Designing an antibody Fv against a DUF493 domain protein

The chemical problem at this site was that exposed hydrophobic side chains sat among lysines and small polar residues, so a binder had to cover greasy surface without stranding charges. The target was a DUF493 domain-containing protein from Campylobacterales. All structures and binding effects here were computed rather than measured, and they could be mistaken.

Target sequence: MIDLSKETLALNYPCTWIYKLVCHHEKDIKEIVVDVLKTREHSVKESKTSSKGKYKSYSLELLVHNEDDRKELYKLLSDHEHIKMII

Starting Fv: VH: EVQLVESGGGVVQPGGSLRLSCVASGFTFSDASFNWVRQAPGKGLEWVAFVGIFAGVEYYAESVRGRFTISRDDSKNTVFLQMDSLRPEDTAIYYCAKLYFEIDDDGLIIGLAHWGQGTLVTVSS VL: QSALTQPASVSGSPGQSITISCTGTTSDVRDFDDVSWYQQHPGKAPKAIIFDDSVRPSGISNRFSGSKFGNTASLTISGLQAEDEADYYCAALGKFPYWLFGGGTKVTVL

Predicted complex (target, then binder):
Amino acid sequence: MIDLSKETLALNYPCTWIYKLVCHHEKDIKEIVVDVLKTREHSVKESKTSSKGKYKSYSLELLVHNEDDRKELYKLLSDHEHIKMII
Amino acid sequence: EVQLVESGGGVVQPGGSLRLSCVASGFTFSDASFNWVRQAPGKGLEWVAFVGIFAGVEYYAESVRGRFTISRDDSKNTVFLQMDSLRPEDTAIYYCAKLYFEIDDDGLIIGLAHWGQGTLVTVSS
Amino acid sequence: QSALTQPASVSGSPGQSITISCTGTTSDVRDFDDVSWYQQHPGKAPKAIIFDDSVRPSGISNRFSGSKFGNTASLTISGLQAEDEADYYCAALGKFPYWLFGGGTKVTVL
Repeated sequence: MIDLSKETLALNYPCTWIYKLVCHHEKDIKEIVVDVLKTREHSVKESKTSSKGKYKSYSLELLVHNEDDRKELYKLLSDHEHIKMII
Repeated sequence: EVQLVESGGGVVQPGGSLRLSCVASGFTFSDASFNWVRQAPGKGLEWVAFVGIFAGVEYYAESVRGRFTISRDDSKNTVFLQMDSLRPEDTAIYYCAKLYFEIDDDGLIIGLAHWGQGTLVTVSS
Repeated sequence: QSALTQPASVSGSPGQSITISCTGTTSDVRDFDDVSWYQQHPGKAPKAIIFDDSVRPSGISNRFSGSKFGNTASLTISGLQAEDEADYYCAALGKFPYWLFGGGTKVTVL
């Protein structure tokens, strides 16, 4: 039996990646995502709202071209003033 | 049981280097994010650095940016802090702390849930 | 200066209640939403006692309670005991993952 659970899976680029974003409910996620992605194709779906309604989480899905692209996008999203955190 | 054990502290002259280690157990290491927090003698807590679950996700306090490098080796369940160009004001106990967060129907819960016992770094002539 | 202001010390007698304040000194009070509290006995590592302004982790006595109004968070210790003599730190996130700590409050049990 080959134990694939012990191998580190490398991503095959380009691939679809999902970032889970948390921001305050009053912020416009579409505006935030356009600030970072400009014209890159993507989709955004709301995932969860906290019970107090103060935060919302979103799933941002898009094609990433290589590992540097994925890491750079993470940092750009994480550094955005209206992103509370990335899960 | 979550455990974090720091090591690598010692006495070093200004301008010197040290590498701290934090060996973790009792949870899935690859799912966790970690912080270094330091405490100068007789002083309060100061956040130093953060490493996330993805490679290349590292953040630093302004006071250490460019001199310290946080990293992780998931195969060894270990977080590192490489400290270069050390200054007397870097003298402190350095703690490794595991981030906890949760988003659910009860809200956002975030904090430094688990701490190691710390390792002492002394920078003096 | 510390971004979070705490009194340097608070004292009380056994059985009394004490309250430690933590006031945000940053320009953006909205980032002062997720206050956590840490207890540190002399020579020991910090221990998390409150998350999310008021949530106690498992194993933390219900004598510890937290609250927040505006830019001020409060930790209340009821039924003060000798073991509560320690330093207490509030913490909040400014921009994730940047943690801000208060200067600490030394609690003395008379």

Numbering is sequential along each chain. Binder residues are labelled heavy or light, and all others belong to the target. Each round was built on the parent, meaning the best design up to that point.

Round 1 combined heavy Ala55→Gln in CDR-H2 with heavy Ile103→Leu in CDR-H3. The alanine grazed target Lys71, while the isoleucine packed on Ile87 and hydrogen-bonded to Lys48 through its backbone. The predicted affinity roughly equalled the parent's, so neither was kept. The glutamine stayed peripheral, and the leucine held the backbone bond while shifting onto Lys48 and Ser57, apparently an even trade.

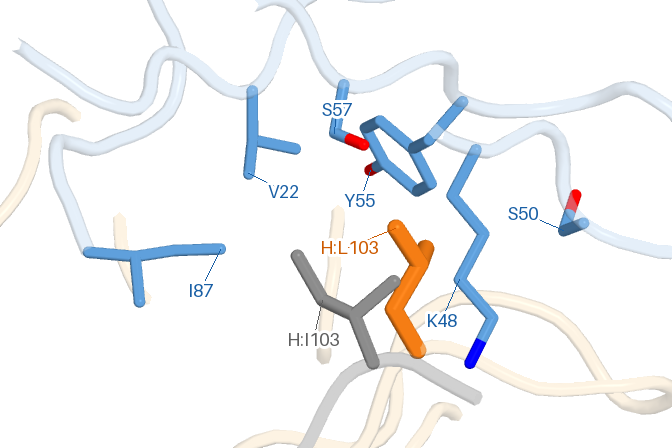
Heavy Ile103→Leu near target Lys48, Ser57 and Ile87, with the old side chain gray, the new one orange and target residues blue. Dashes in these pictures mark polar contacts in a single prediction; the description keeps to bonds found in a majority of the models.

Round 2 tried light Arg30→His in CDR-L1 and light Phe96→Thr in CDR-L3. The arginine had no regular partner, and the phenylalanine lay against target Met85. Honestly, this mutant looked like a step backward in the model, and it was dropped. No reliable bound structure emerged. Removing a ring from the methionine was a plausible cause, though the two replacements were not separated.

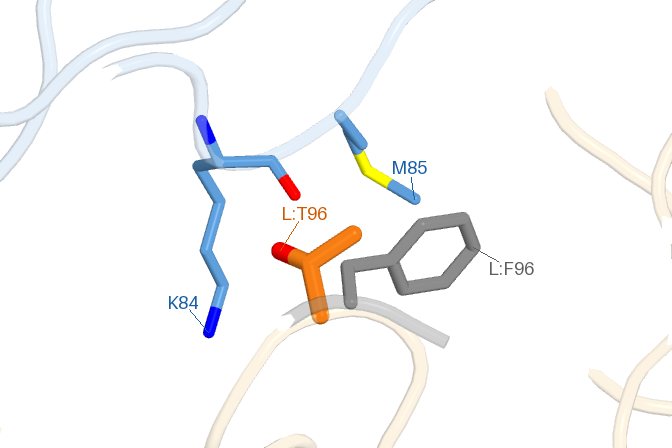
Light Phe96→Thr beside target Lys84 and Met85.

Round 3 made heavy Phe101→Tyr and Asp104→Ser, both in CDR-H3. The ring covered target Met85 and Ile87, and the aspartate brushed Ser50 and Ser51. Predicted affinity turned out essentially unchanged, and the parent stayed. The tyrosine kept only Ile87, the serine remained marginal, and heavy Asp105 gained a backbone bond to Lys52. A hydroxyl seemed tolerable on this ring, with no evident benefit.

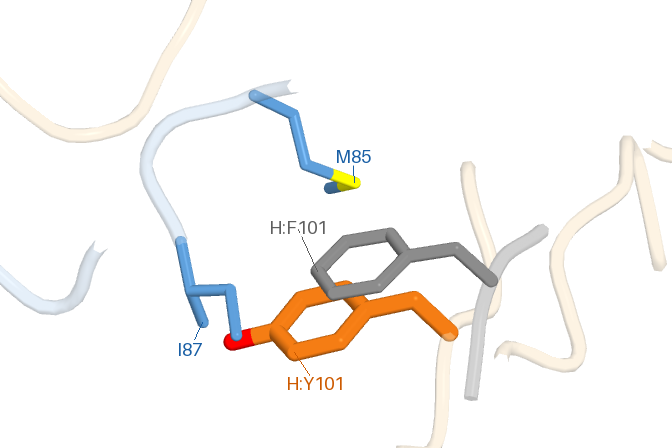
Heavy Phe101→Tyr beside target Met85 and Ile87.

Round 4 paired heavy Ala55→Asp, at the edge near target Lys71, with heavy Leu108→Glu, where the CDR-H3 leucine packed on Tyr55 and Met85. The pair was likely a wash for predicted binding and was not retained. The aspartate hardly engaged. The glutamate left Met85 and hydrogen-bonded to Ser50 and the backbone of Gly53 and Lys54, while light Asp34 took over the Lys54 salt bridge from light Asp33. The new polar contacts may have paid for the lost hydrophobic one.

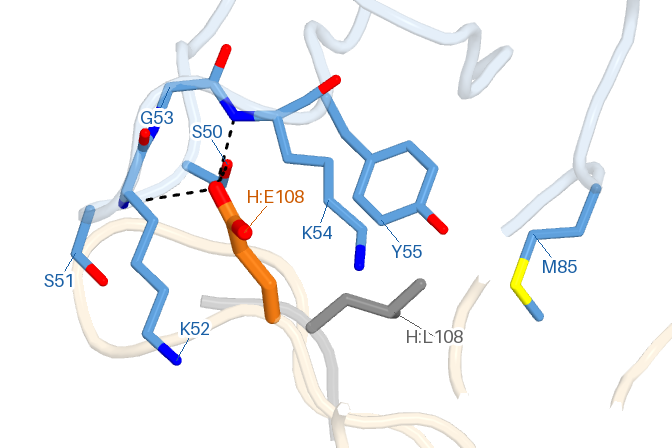
Heavy Leu108→Glu with target Ser50 through Tyr55 and Met85.

Round 5 brought in heavy Leu99→Glu, heavy Ile103→Phe and light Phe96→Trp. The CDR-H3 leucine made no lasting target contact, the isoleucine touched Lys48 and Ile87, and the phenylalanine touched Met85. Relative to the parent, the set seemed to leave predicted complex formation unaffected, and it was set aside. Heavy Phe103 spread over Val22, Lys48, Ser50 and Tyr55 through Ser57, but without the backbone bond. The tryptophan stayed on Met85, the glutamate found no partner, and heavy Tyr59 lost its bond to Ser78. Gains and losses may have cancelled.

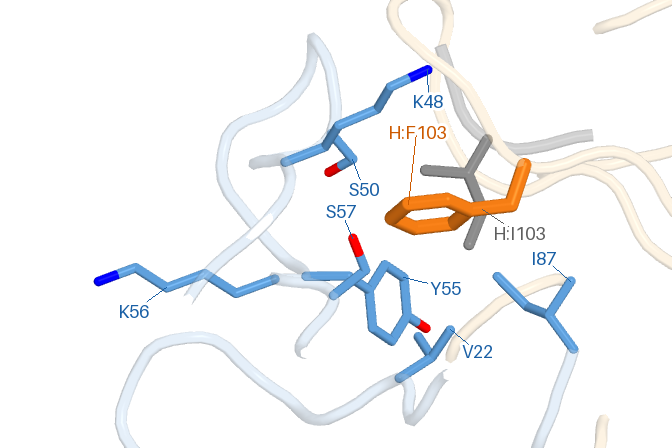
Heavy Ile103→Phe among target Val22, Lys48, Tyr55, Ser57 and Ile87.

Round 6 tested heavy Asp106→Lys and light Lys95→Tyr. The CDR-H3 aspartate's backbone bonded to target Ser51, and the CDR-L3 lysine lay against Asp79 while bonding to the backbone of Ser78, His80 and Ile83. The binding prediction came back weakened, so the parent remained. The complex could not be modelled with confidence. A tyrosine cannot mimic an ammonium group among carbonyls at a helix end, and the new lysine would have approached an already lysine-rich loop, so either could have hurt.

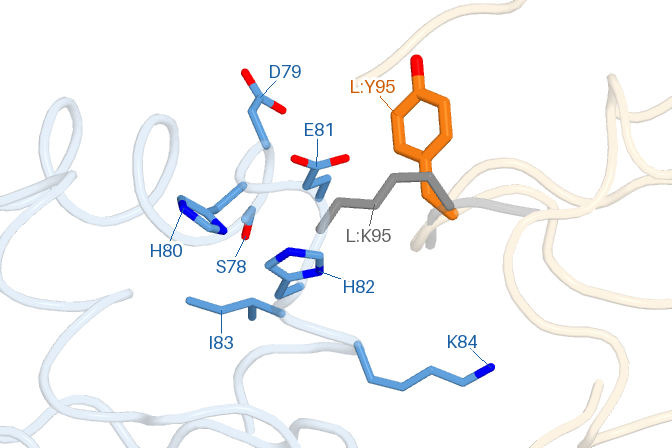
Light Lys95→Tyr beside target Ser78 through Lys84.

Round 7 made heavy Asp105→Gly and Ile110→Leu in CDR-H3. The aspartate's backbone bonded to target Ser51, and the isoleucine rested on Met85. The computed affinity about matched the parent's, and both were left behind. The leucine still covered Met85, while the glycine only skimmed the Ser51 loop, suggesting that those hydrogen bonds contributed little.

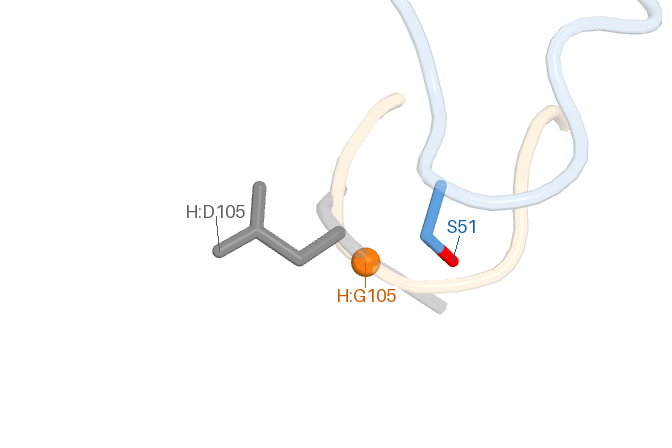
Heavy Asp105→Gly next to target Ser51.

Round 8 combined heavy Asp104→Val, at a position just reaching target Ser50 and Ser51, with light Phe96→Ile over Met85. This mutant looked like a step backward in predicted binding and was discarded. It gave no trustworthy docked structure. With round 2, this suggested that light position 96 needed an aromatic ring rather than a β-branched side chain, although both tests carried a second replacement.

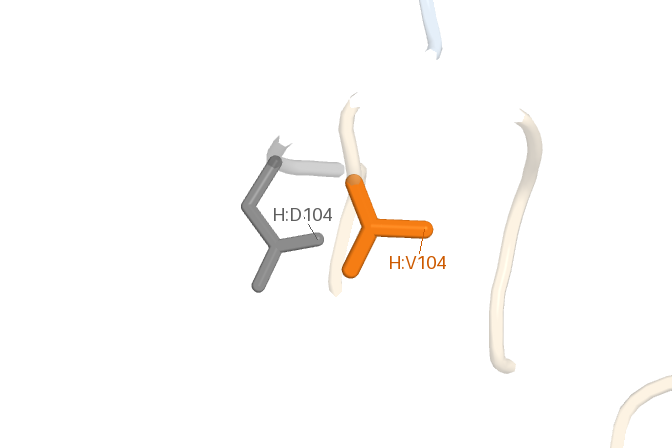
Heavy Asp104→Val, with the variant laid onto the earlier design's pose and no target residue close enough to draw.

Round 9 tried heavy Ile103→Asp and light Asp31→Ser. The isoleucine contacted target Lys48 and Ile87, and the CDR-L1 aspartate grazed Lys84. Modelled affinity turned out about the same, leaving the parent in place. The new aspartate formed a salt bridge with Lys20, the serine fell out of contact, and light Asp34 picked up Lys54. Charge pairing apparently made up for the lost packing.

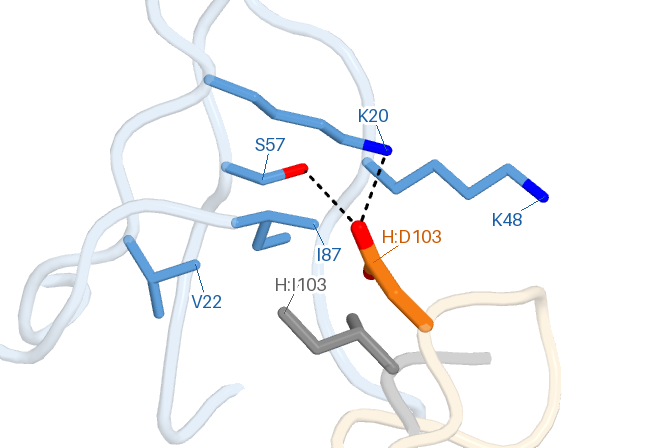
Heavy Ile103→Asp with target Lys20, Val22, Lys48, Ser57 and Ile87.

Round 10 made heavy Phe54→Ile and light Gly94→Ile. The CDR-H2 ring sat on target Trp17 and Tyr74, and the CDR-L3 glycine lay at the fringe of Lys84. By prediction this was likely a wash, and it was not carried forward. Heavy Ile54 covered both aromatics, so hydrophobic bulk seemed sufficient there. Light Ile94 made no consistent contact, and light Asp33 lost its Lys54 salt bridge.

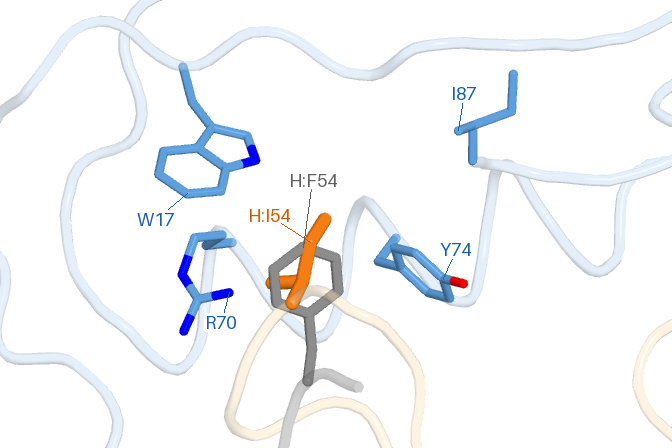
Heavy Phe54→Ile near target Trp17, Arg70, Tyr74 and Ile87.

Round 11 combined heavy Ala55→Ile, heavy Asp105→Glu and light Asp34→Glu. The alanine brushed target Lys71, heavy Asp105 bonded to Ser51 through its backbone, and light Asp34 in CDR-L1 bonded to Tyr55 and paired with Lys84. The set seemed to favor complex formation in the model, and it became the parent. Heavy Ile55 made a backbone bond to Arg70, heavy Phe54 gained Tyr19, and heavy Glu105 kept a bond to Ser51. Light Glu34 preserved its polar contacts and also packed on Tyr55. Its extra methylene or a better-seated CDR-H2 could have been responsible, but nothing isolated either.

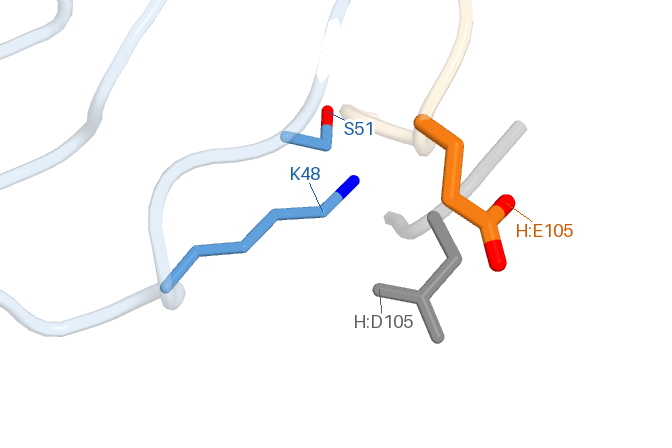
Heavy Asp105→Glu near target Lys48 and Ser51, with the old binder laid onto the new pose.

Round 12 made heavy Glu102→Asp and Gly107→Asp, at CDR-H3 positions with no stable target contact. The binding prediction was effectively unchanged, and neither was adopted. Heavy Asp107 only grazed Lys54 and heavy Asp102 stayed unengaged, while heavy Phe54 traded Tyr19 and Arg70 for Ile87. Extra negative charge without a close partner seemed to add little.

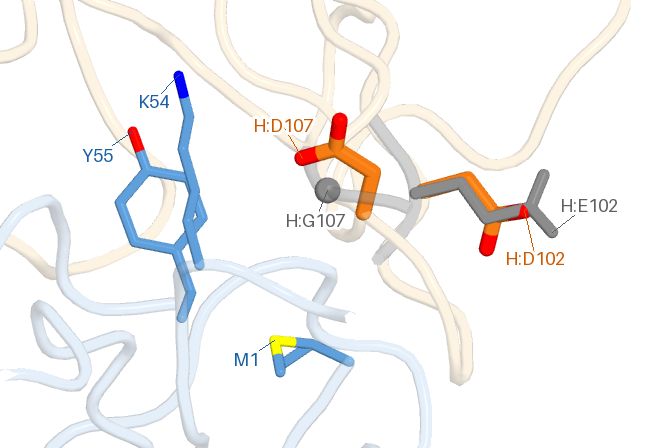
Heavy Gly107→Asp and Glu102→Asp with target Met1, Lys54 and Tyr55.

Round 13 introduced heavy Phe54→Gly, Val57→Pro and Ile103→Pro. The phenylalanine packed on target Trp17, Tyr19, Arg70 and Tyr74, the CDR-H2 valine on Tyr74, and the isoleucine on Val22 and Ile87, with its backbone bonded to Lys48. The predicted affinity trailed the parent's, and all three were dropped. No dependable binding mode was found. Glycine removed a hydrophobic side chain and the prolines could have distorted both loops, so the blame could not be assigned.

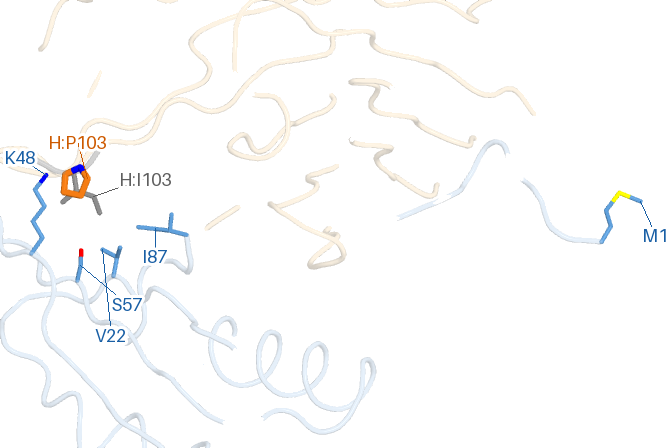
Heavy Ile103→Pro near target Val22, Lys48, Ser57 and Ile87.

Round 14 returned to heavy Ile103→Phe and light Phe96→Trp. The isoleucine still touched target Val22, Lys48 and Ile87, and the phenylalanine Met85. This mutant looked like an improvement in predicted binding and became the parent. Heavy Phe103 covered Val22, Lys48 and Tyr55 through Ser57, this time keeping the backbone bond. Light Trp96 packed on Ser78, Met85 and Ile86 and hydrogen-bonded to Tyr74, which phenylalanine cannot do. Light Lys95 exchanged its Ser78 bond for a salt bridge with Asp79. The larger rings probably fitted the surface better, and the difference from round 5 could have reflected either the absence of heavy Glu99 or the changed parent.

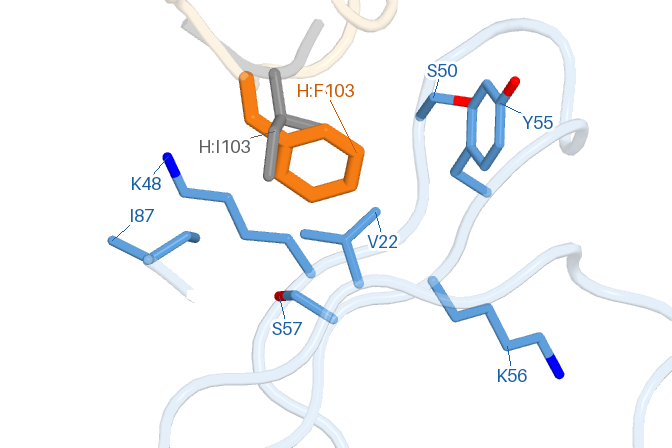
Heavy Ile103→Phe with target Val22, Lys48, Ser50, Tyr55, Lys56, Ser57 and Ile87.

Round 15 made heavy Gly52→Ala and Ile53→Lys in CDR-H2, where neither residue regularly met the target. Predicted affinity turned out higher, and both were kept. The new side chains only grazed Tyr74 and Ile87, respectively, which did not explain the gain. Their neighbours shifted, however: heavy Ile55 packed on Arg70, heavy Glu58 paired with Lys71 and heavy Tyr59 packed on Lys75, while heavy Phe54 released Tyr19, Arg70 and Tyr74. The loop may have settled more favorably along the target helix.

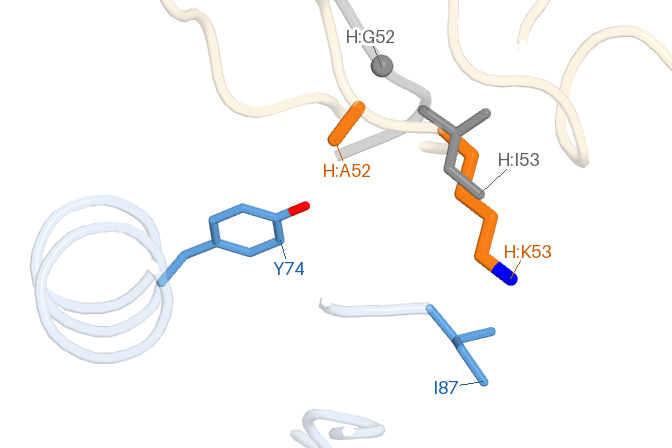
Heavy Gly52→Ala and Ile53→Lys near target Tyr74 and Ile87.

Round 16 combined heavy Lys53→Leu with light Asp31→His and Asp33→Gln in CDR-L1. The lysine brushed target Ile87, light Asp31 by then bonded to His24 and paired with Lys84, and light Asp33 paired with Lys54. The set was likely a setback for predicted binding, and the parent stood. The leucine stayed marginal, the histidine disengaged, the glutamine offered Lys54 only a hydrogen bond, and light Trp96 lost its packing on Tyr74. Each of these acids had lost its lysine contact earlier without evident cost, so removing both charges together may have been the problem.

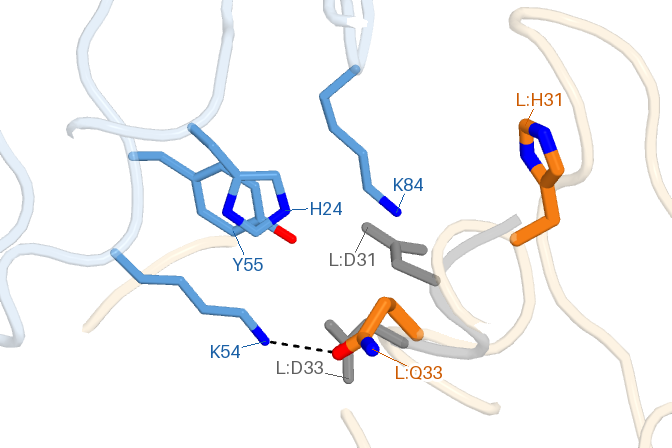
Light Asp33→Gln and Asp31→His with target His24, Lys54, Tyr55 and Lys84.

The best design overall came from round 15. It carried heavy Gly52→Ala, Ile53→Lys, Ala55→Ile, Ile103→Phe and Asp105→Glu, plus light Asp34→Glu and Phe96→Trp. Its predicted binding was far better than that of the starting Fv, though the modelled interface was only moderately certain.

Final Fv: VH: EVQLVESGGGVVQPGGSLRLSCVASGFTFSDASFNWVRQAPGKGLEWVAFVAKFIGVEYYAESVRGRFTISRDDSKNTVFLQMDSLRPEDTAIYYCAKLYFEFDEDGLIIGLAHWGQGTLVTVSS VL: QSALTQPASVSGSPGQSITISCTGTTSDVRDFDEVSWYQQHPGKAPKAIIFDDSVRPSGISNRFSGSKFGNTASLTISGLQAEDEADYYCAALGKWPYWLFGGGTKVTVL

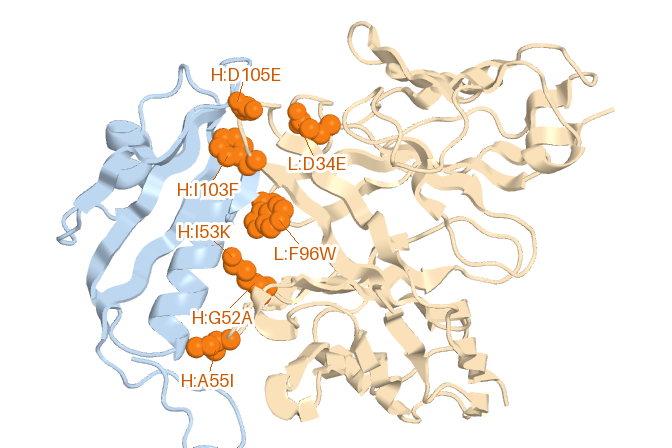
The whole final complex, with the target pale blue, the binder pale orange and side chains that differ from the start as orange spheres.

Taken together, the predictions favored hydrophobic cover for target Met85 and its neighbours, supplied by heavy Phe101, Leu108 and Ile110 and light Trp96. They also favored a broad ring at heavy 103 across the strands bearing Val22 and Tyr55, although that position tolerated other chemistry. In CDR-H2 they favored nonpolar side chains at heavy 54, 55 and 57 against Trp17, Arg70 and Tyr74, with heavy Glu58 and Tyr59 further along the helix. Around that core, they favored acids at light 31, 33 and 34 facing Lys54 and Lys84, and lysine at light 95 facing Asp79. The changes to avoid, all tested only in combination, were a β-branched residue at light 96, losing light Lys95 while making heavy 106 positive, neutralizing light 31 and 33 together, and putting glycine at heavy 54 with prolines at heavy 57 and 103.